This site on a putative methylated DNA-protein cysteine methyltransferase from Gammaproteobacteria mixes polar and hydrophobic chemistry. A helix presents the target's Gln5, Tyr8, Gln9, His12 and Ser13, with Val10, Leu28, Trp98 and Leu51 nearby. A binder has to cover the greasy surfaces while finding partners for the polar groups it shields from water.

Target sequence: MNDSQKIYQVLHSIPKGRLCSYGEVAKLAGLPGKARWVGKLLSQLPADSKLPWFRVINAQGKISFPPGSESHSRQLNHLIEEGSADHQGKILWRECRWC

Starting nanobody: QVQLVESGGGLVQAGGSLRLSCAASGSDQSFLLDGWYRQAPGKQRELVATILPNGRTMYADSVKGRFTISRDNAKNTVYLQMNSLKPEDTAVYYCRHHELNVDDVSAYWGQGTQVTVSS

This is the structural model for those sequences.
């Protein structure tokens, strides 16, 4: 299994309503220190990918896309729908961390 | 083509134990038997236990301390040891296999094995 497939397995394992950081995904994939590569890999997925890319945020509990951007809004809407962000758009990082 | 066969389910009294097995066959490229899920009637399928690529095991809170996931790579088999069973554990238990090709991860499921825990 190549390194991309390890990352995809971790993504697919994150339960609905739970969150991980890029660094945590890399660590769980057996690729410690590869957080930037995880971010690059996820950015290459189509927006309608079946992989739950939106469950990955930065270590500060924030979406990495610029605030106000279309990509930021799309990811935030996914988190609201799953209950990992509240209706005002506050990401419930401490409550929803999986790892 | 991968075939998944779950076994080890059955009827057991509360407090009892069962050991589930999942074997993959029909592929020399079985990437990962990595987890157990369960589905009770009228409920969504939920994660019970998984083994991640770094070897870490993760469990649902409801089963921690009672269930243990393990893997035998030589046999391409994943096990779920279920101890101190409760009626709430009654469900169909599924193992999961990932086939990791193309641009997406395709998860494959076995047919499931029924676990029924009587009070």
């Amino acid at each position: 299994m190549n390194d991309s497939q390890k990352i995809y397995q971790v993504l697919h394992s994150i339960p609905k309503g739970r969150l991980c950081s890029y660094g945590e995904v890399a660590k769980l994939a057996g690729l410690p220190g590869k957080a930037r590569w995880v971010g690059k890999l996820l950015s290459q997925l189509p927006a309608d990918s079946k992989l739950p890319w939106f469950r990955v945020i930065n270590a500060q509990g924030k979406i990495s896309f610029p605030p106000g951007s279309e990509s930021h809004s799309r990811q935030l809407n996914h988190l609201i729908e799953e209950g990992s962000a509240d209706h005002q758009g506050k990401i419930l990082w401490r409550e929803c961390r999986w790892c | 083509q991968v075939q998944l066969v779950e076994s080890g389910g059955g009827l057991v009294q509360a407090g009892g134990s069962l050991r589930l097995s999942c074997a993959a066959s029909g592929s020399d490229q079985s990437f990962l038997l990595d987890g157990w899920y369960r589905q009770a009637p009228g409920k969504q399928r939920e994660l019970v236990a998984t083994i991640l690529p770094n070897g870490r095991t993760m469990y649902a809170d409801s089963v921690k301390g009672r269930f243990t996931i393990s893997r035998d790579n030589a046999k391409n088999t994943v096990y779920l040891q279920m101890n101190s069973l409760k009626p709430e554990d009654t469900a169909v238990y599924y193992c999961r296999h990932h086939e990791l090709n193309v641009d997406d991860v395709s998860a494959y499921w076995g047919q499931g094995t029924q676990v029924t825990v009587s009070s």

Both chains are numbered sequentially, without an antibody numbering scheme. Every structure and every effect on binding comes from computation, not experiment. Each trial makes substitutions in the nanobody and is compared with the baseline, the best design so far.

## Trial 1

Leu52 to Phe in CDR2 is paired with Asp103 to Lys in CDR3. Leu52 rests on the target's Leu28 and Trp98, while Asp103 grazes its Leu45 and Leu51. The variant ranks about level, so the baseline stays. Phe52 keeps the same partners and Lys103 forms a salt bridge with target Asp48, but binder Ile51 loses its backbone hydrogen bond to target Gln9. Gains and losses may cancel.

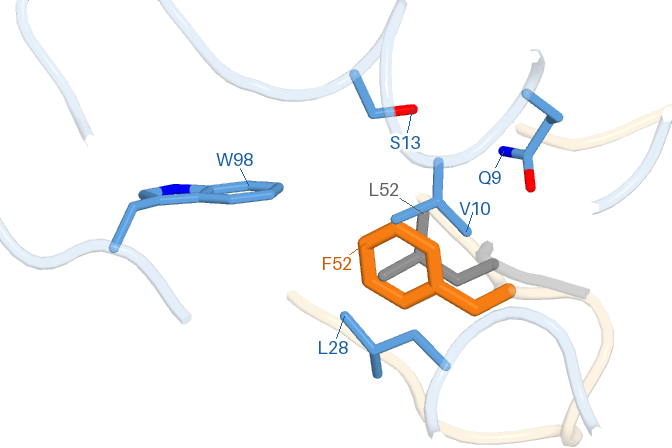
Leu52 to Phe near target Leu28 and Trp98, with the old side chain gray, the new one orange and target residues blue. Only one of the repeated predictions is pictured each time, with dashes for its possible hydrogen bonds; only those that persist from model to model count as bonds in the text.

## Trial 2

Asn54 to Trp in CDR2 comes with His98 to Tyr in CDR3. Asn54 hydrogen-bonds to the backbone of target Lys27 and Leu28, and His98 to target His12. The pair ranks far worse. No reliable pose emerges. Bulkier rings may disrupt these polar contacts, though neither substitution can be singled out.

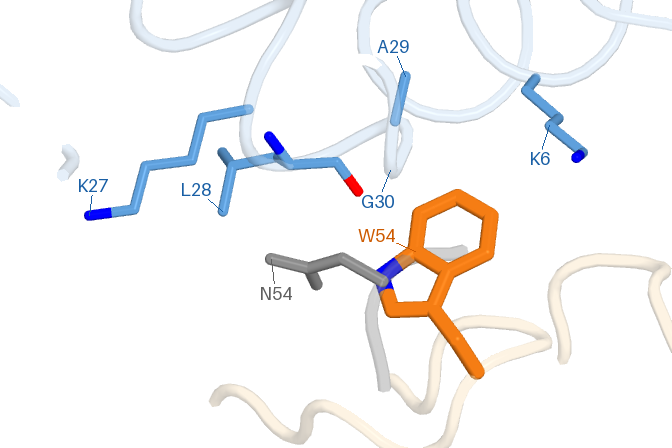
Asn54 to Trp, overlaid on the baseline pose, near target Lys27, Leu28 and Ala29.

## Trial 3

Asn54 to Met alone replaces the amide that bonds to the backbone of target Lys27. The predicted loss is large, and the binder cannot be placed with confidence. Methionine cannot donate a side-chain hydrogen bond, which suggests that this spot needs a compact polar group.

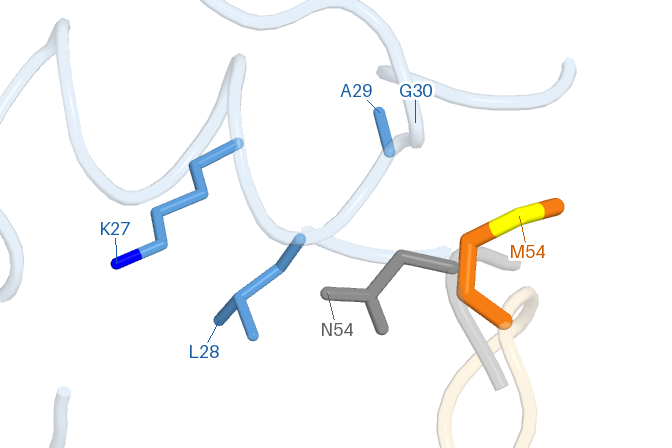
Asn54 to Met beside target Lys27, Leu28, Ala29 and Gly30.

## Trial 4

Pro53 to Asp in CDR2 accompanies Asn101 to Ser in CDR3. Pro53 nestles among the target's Met1, Lys6, Gln9, Val10 and Ala29, whereas Asn101 only brushes its Gln5. The result is inferior by the score. Asp53 retains packing only against Met1 and adds a backbone hydrogen bond to Gln9; Ser101 skims target Tyr8. A carboxylate probably suits this largely nonpolar niche poorly, though the serine may also matter.

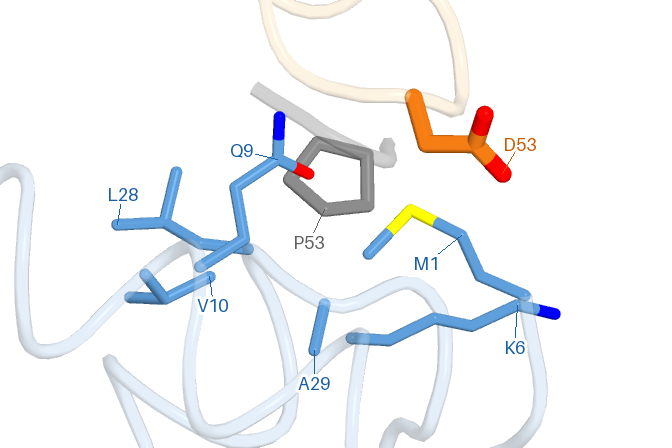
Pro53 to Asp among target Met1, Lys6, Gln9, Val10 and Ala29.

## Trial 5

Leu52 to Lys changes the side chain lying against target Leu28 and Trp98. This is predicted to weaken binding greatly, and no dependable pose is found. Burying a charge on that hydrophobic patch is the likely cost.

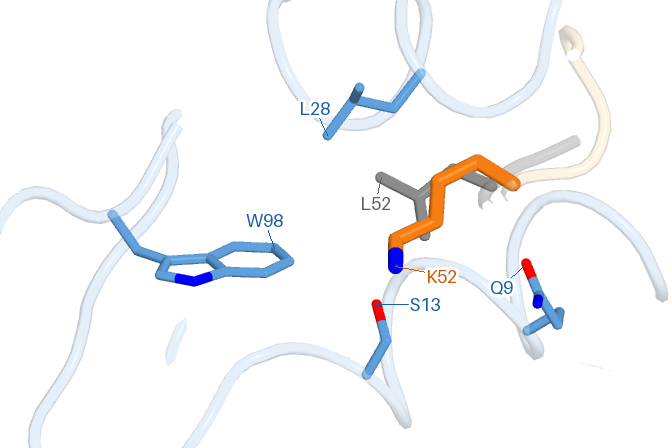
Leu52 to Lys near target Leu28 and Trp98.

## Trial 6

Asn101 to Gly and Asp104 to Pro both alter CDR3. Asn101 lightly touches target Gln5, and Asp104 the target's Lys50 and Leu51. The variant ranks better, and both substitutions enter the baseline. Pro104 packs against target Tyr8 and Pro46, Gly101 makes no lasting contact, and binder Arg96 gains a hydrogen bond to the backbone of target His12. Proline may supply nonpolar surface and stiffness while glycine eases the turn, but their contributions are not separated.

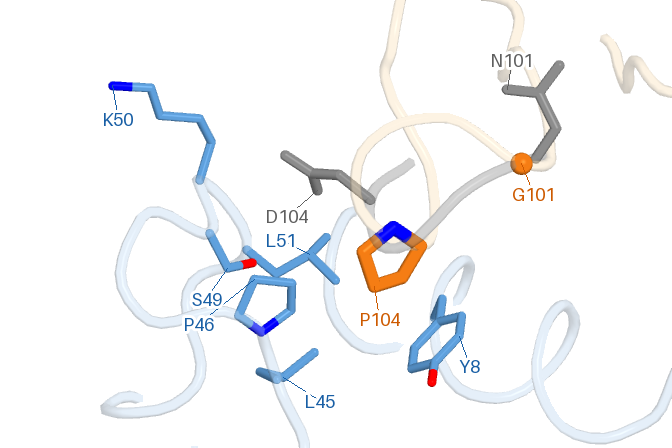
Asp104 to Pro and Asn101 to Gly, with target Tyr8, Leu45, Pro46 and Leu51.

## Trial 7

Arg96 to Tyr and Asp103 to Gly are tried together in CDR3. Arg96 hydrogen-bonds to target Ser13 and the His12 backbone; Asp103 has no steady partner in this baseline. A large predicted loss follows. The binder shifts, and neither new residue holds a contact. Losing the arginine's hydrogen bonds is a plausible cause, although glycine could also loosen the loop.

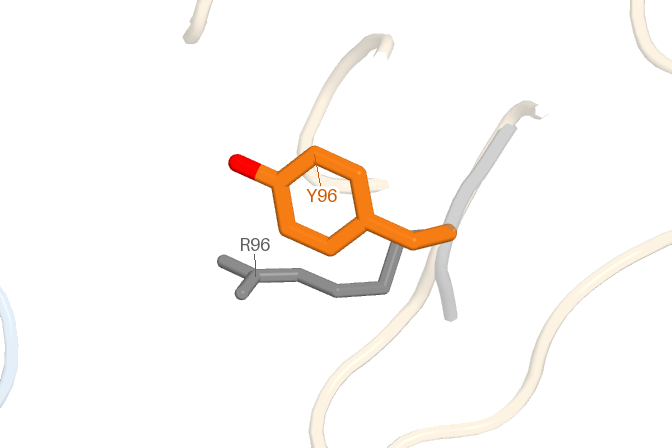
Arg96 to Tyr, with the old binder overlaid on the variant's pose.

## Trial 8

Leu52 to Phe now stands alone, at a position contacting target Val10, Leu28 and Trp98. It ranks worse. The ring keeps those partners and reaches target Ser13, but binder Pro53 loses target Val10, and binder Arg56 approaches the like-charged target Lys27. The extra bulk seems to disturb its neighbors, a cost perhaps offset by Lys103 in trial 1.

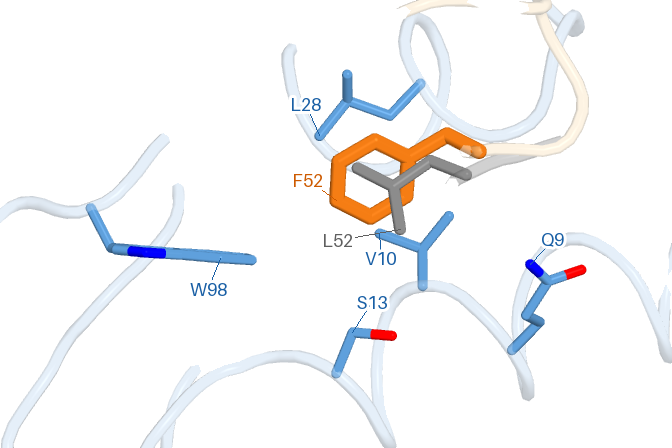
Leu52 to Phe among target Val10, Ser13, Leu28 and Trp98.

## Trial 9

Leu100 to Phe enlarges a CDR3 residue that leans on target Gln5. The variant is superior by the score and becomes the baseline. Phe100 covers target Met1 as well as Gln5, and binder Pro104 picks up target Leu45. The start of the target helix apparently has room for a broad hydrophobic ring.

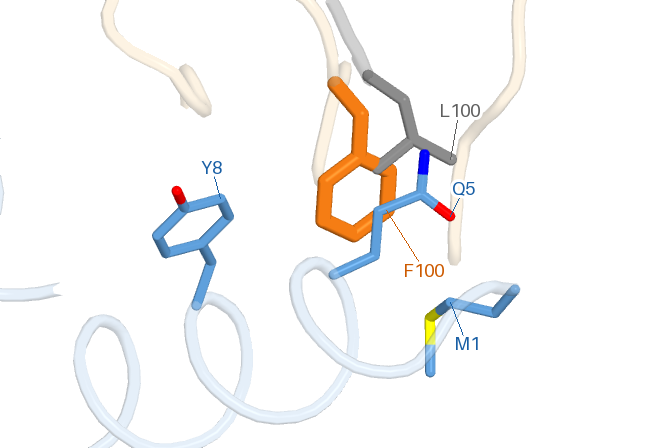
Leu100 to Phe beside target Met1, Gln5 and Tyr8.

## Trial 10

Leu32 to Phe in CDR1 is combined with Pro104 to Lys. Leu32 contacts the target's Met1 and Gln9, and Pro104 its Tyr8, Leu45 and Leu51. Together they are predicted to weaken binding sharply. The pose moves; Phe32 keeps the leucine's partners, but Lys104 finds none. Lost proline packing probably contributes, though the larger ring at 32 may too.

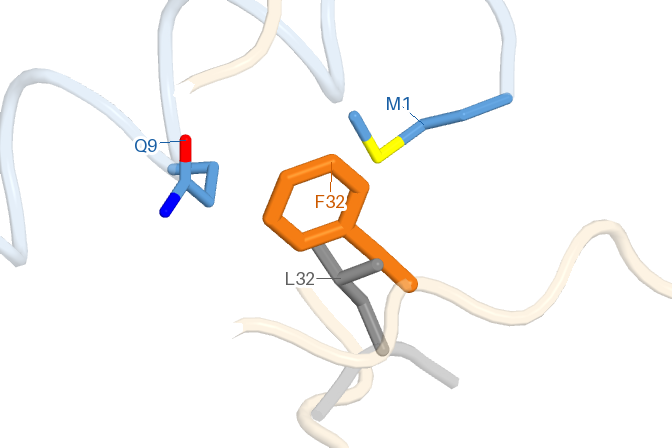
Leu32 to Phe against target Met1 and Gln9.

## Trial 11

Asp34 to Thr in CDR1 joins Leu52 to Tyr. Asp34 lies against target Gln9 and hydrogen-bonds to target Ser13, while Leu52 covers the Leu28 and Trp98 patch. This ranks far worse. In a shifted pose, Tyr52 hydrogen-bonds to target Ser13 and Trp98, while Thr34 loses contact. The new bonds seem not to repay the lost aspartate contacts and the added bulk.

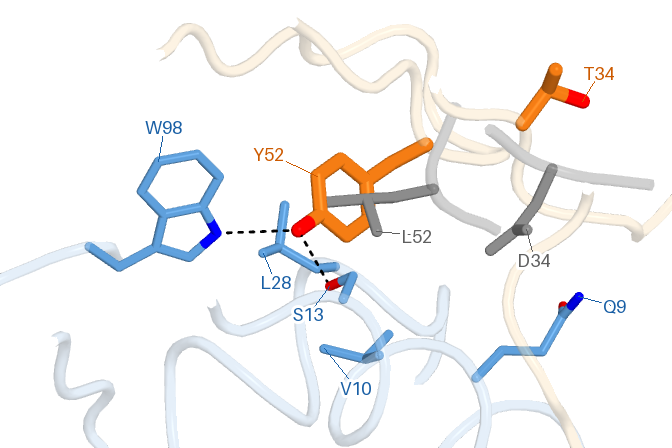
Leu52 to Tyr and Asp34 to Thr, with target Gln9, Ser13, Leu28 and Trp98.

## Trial 12

Leu52 to Pro is paired with Phe100 to Leu, changing the residues on target Leu28 and Trp98 and on target Met1 and Gln5, respectively. The variant is far inferior by the score and has no trustworthy pose. Earlier designs dock with Leu100, so suspicion falls mainly on Pro52, which may distort CDR2.

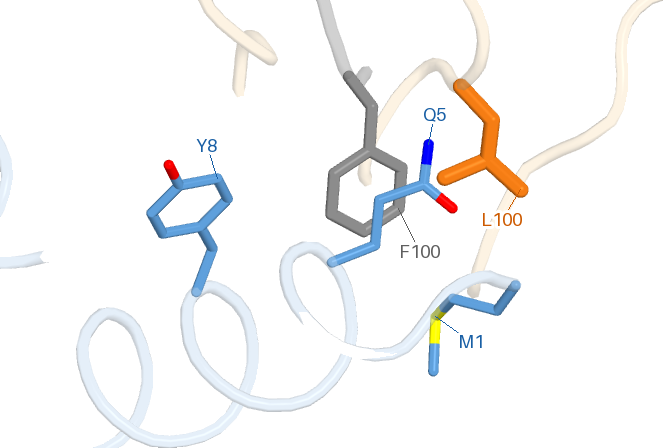
Phe100 to Leu, overlaid on the baseline pose, near target Met1, Gln5 and Tyr8.

## Trial 13

Pro53 to Asp returns by itself, in the niche lined by target Met1, Lys6, Gln9, Val10 and Ala29. The predicted loss is large. The binder repositions, leaving Asp53 with Met1 and a backbone hydrogen bond to Gln9. Together with trial 4, this suggests that proline's snug nonpolar fit helps seat the loop.

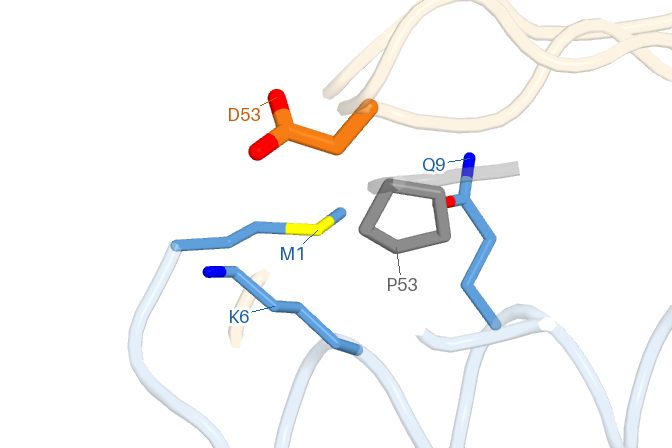
Pro53 to Asp near target Met1, Lys6 and Gln9, with the old binder overlaid on the variant's pose.

## Trial 14

Asp103 to Glu and Ala107 to Ile both lie in CDR3. In this baseline Asp103 hydrogen-bonds to target Ser49 and the Lys50 backbone, close to the like-charged Asp48; Ala107 grazes target His12. The ranking is essentially unchanged, and neither substitution is kept. Glu103 gives up those bonds, and Ile107 packs against His12 while binder His98 loses its hydrogen bond there. Added packing and relief from repulsion may balance the losses.

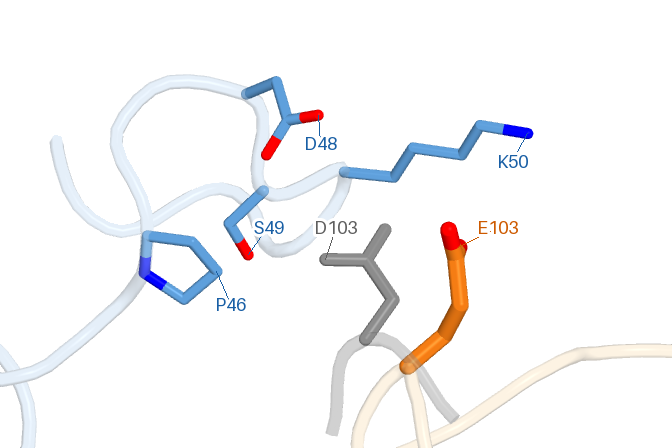
Asp103 to Glu beside target Asp48, Ser49 and Lys50.

## Trial 15

Asp34 to Asn accompanies Leu52 to Phe. Asp34 bonds to target Ser13, and Leu52 sits on target Leu28 and Trp98. The combination ranks far worse. Asn34 still touches target Gln9 but drops the Ser13 bond, and with Phe52 present, binder Pro53 again loses target Val10. The amide, a weaker acceptor than a carboxylate, may compound the cost of the ring.

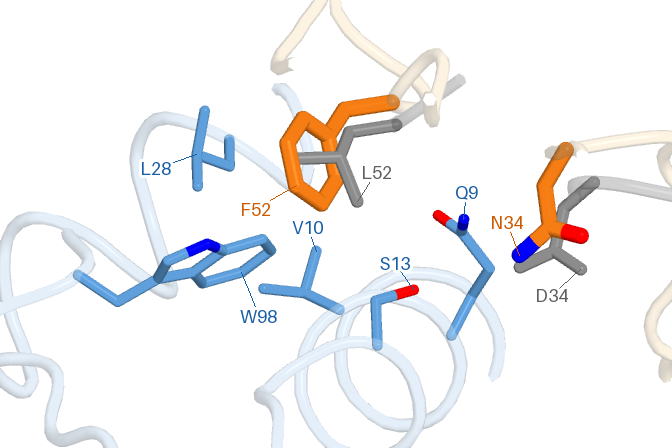
Leu52 to Phe and Asp34 to Asn, with target Gln9, Val10, Ser13, Leu28 and Trp98.

## Trial 16

Leu52 to Ile and Asp103 to Ile replace the contact with target Leu28 and Trp98 and the hydrogen bonds to target Ser49 and Lys50. Binding is predicted to weaken severely. With no convincing pose, contacts cannot explain why. Branching near the backbone might fit badly at 52, or a greasy residue might suit the target's polar loop poorly.

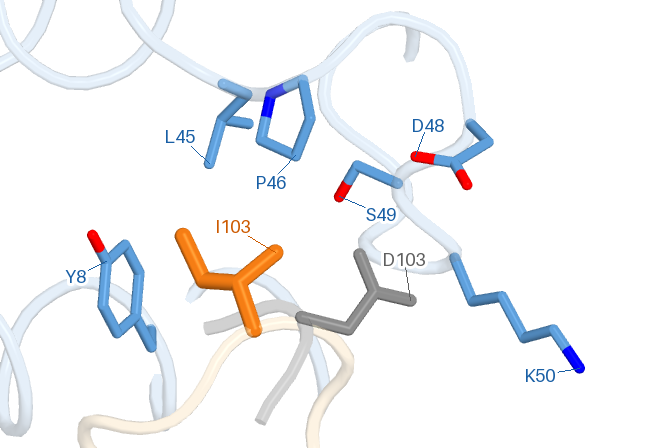
Asp103 to Ile near target Asp48, Ser49 and Lys50.

## Trial 17

Ile51 to Met in CDR2 comes with Phe100 to Pro. Ile51 hydrogen-bonds through its backbone to target Gln9, and Phe100 covers target Met1 and Gln5. The outcome is a predicted loss. Met51 preserves the backbone bond, but Pro100 hardly reaches Gln5, and binder Val105 loses target Leu51. Reduced coverage at 100 is the likelier cause, consistent with trial 9.

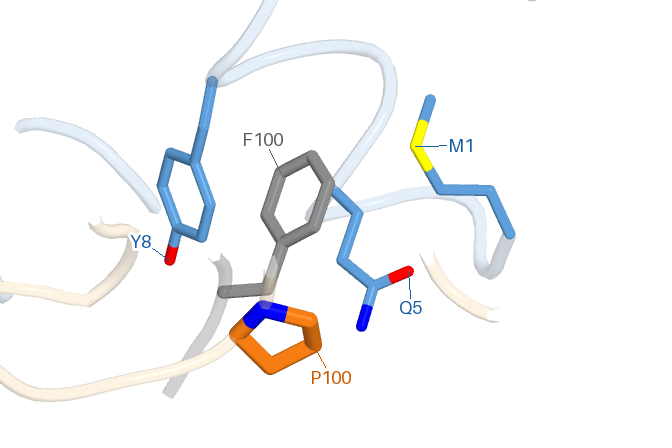
Phe100 to Pro near target Met1, Gln5 and Tyr8.

## Trial 18

Arg96 to Asn is combined with Ser106 to Arg in CDR3. Arg96 bonds to target Ser13 and the His12 backbone, while Ser106 only skims His12. The variant ranks far worse. Neither new side chain keeps a contact, and binder Gln44 loses its hydrogen bond to target Lys16. Asparagine is probably too short to stand in for Arg96, though Arg106 may share the blame.

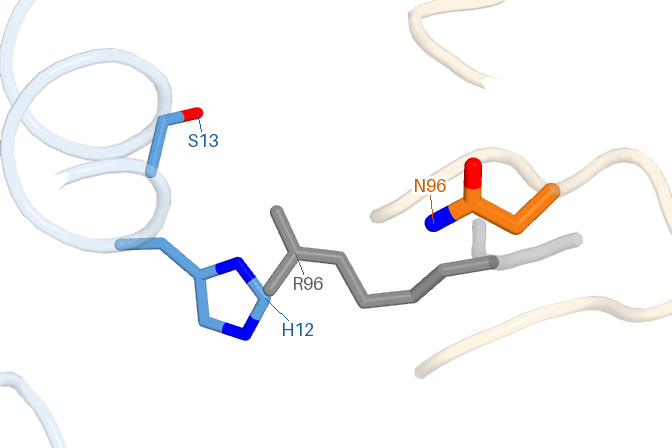
Arg96 to Asn near target His12 and Ser13.

## The final design

The best design is that of trial 9, carrying Leu100 to Phe, Asn101 to Gly and Asp104 to Pro. It ranks far better than the start, and its predicted interface is moderately confident.

Final sequence: QVQLVESGGGLVQAGGSLRLSCAASGSDQSFLLDGWYRQAPGKQRELVATILPNGRTMYADSVKGRFTISRDNAKNTVYLQMNSLKPEDTAVYYCRHHEFGVDPVSAYWGQGTQVTVSS

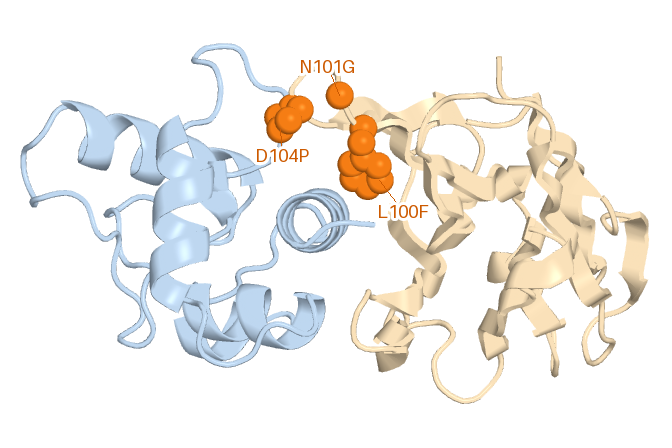
The final complex, with the target pale blue, the binder pale orange and side chains that differ from the start as orange spheres.

## What this target wants

The predictions favor a closely fitted CDR2: Leu52 on target Leu28 and Trp98, Pro53 in the niche by target Val10 and Ala29, and Asn54 bonding to the target Lys27 backbone. In CDR3 they favor an aromatic ring at 100 over target Met1 and Gln5, and Pro104, alongside Gly101, against target Tyr8, Leu45 and Leu51.

Around target His12 and Ser13, they favor keeping the hydrogen bonds from binder Asp34 and the long Arg96, though these were only changed in pairs. Binder position 103 appears more forgiving, accepting Lys or Glu in combination.

The predictions argue against charge at binder positions 52 and 53, rings at 52, and long hydrophobic side chains at 54. Extra contacts seem to help only when the surrounding fit survives.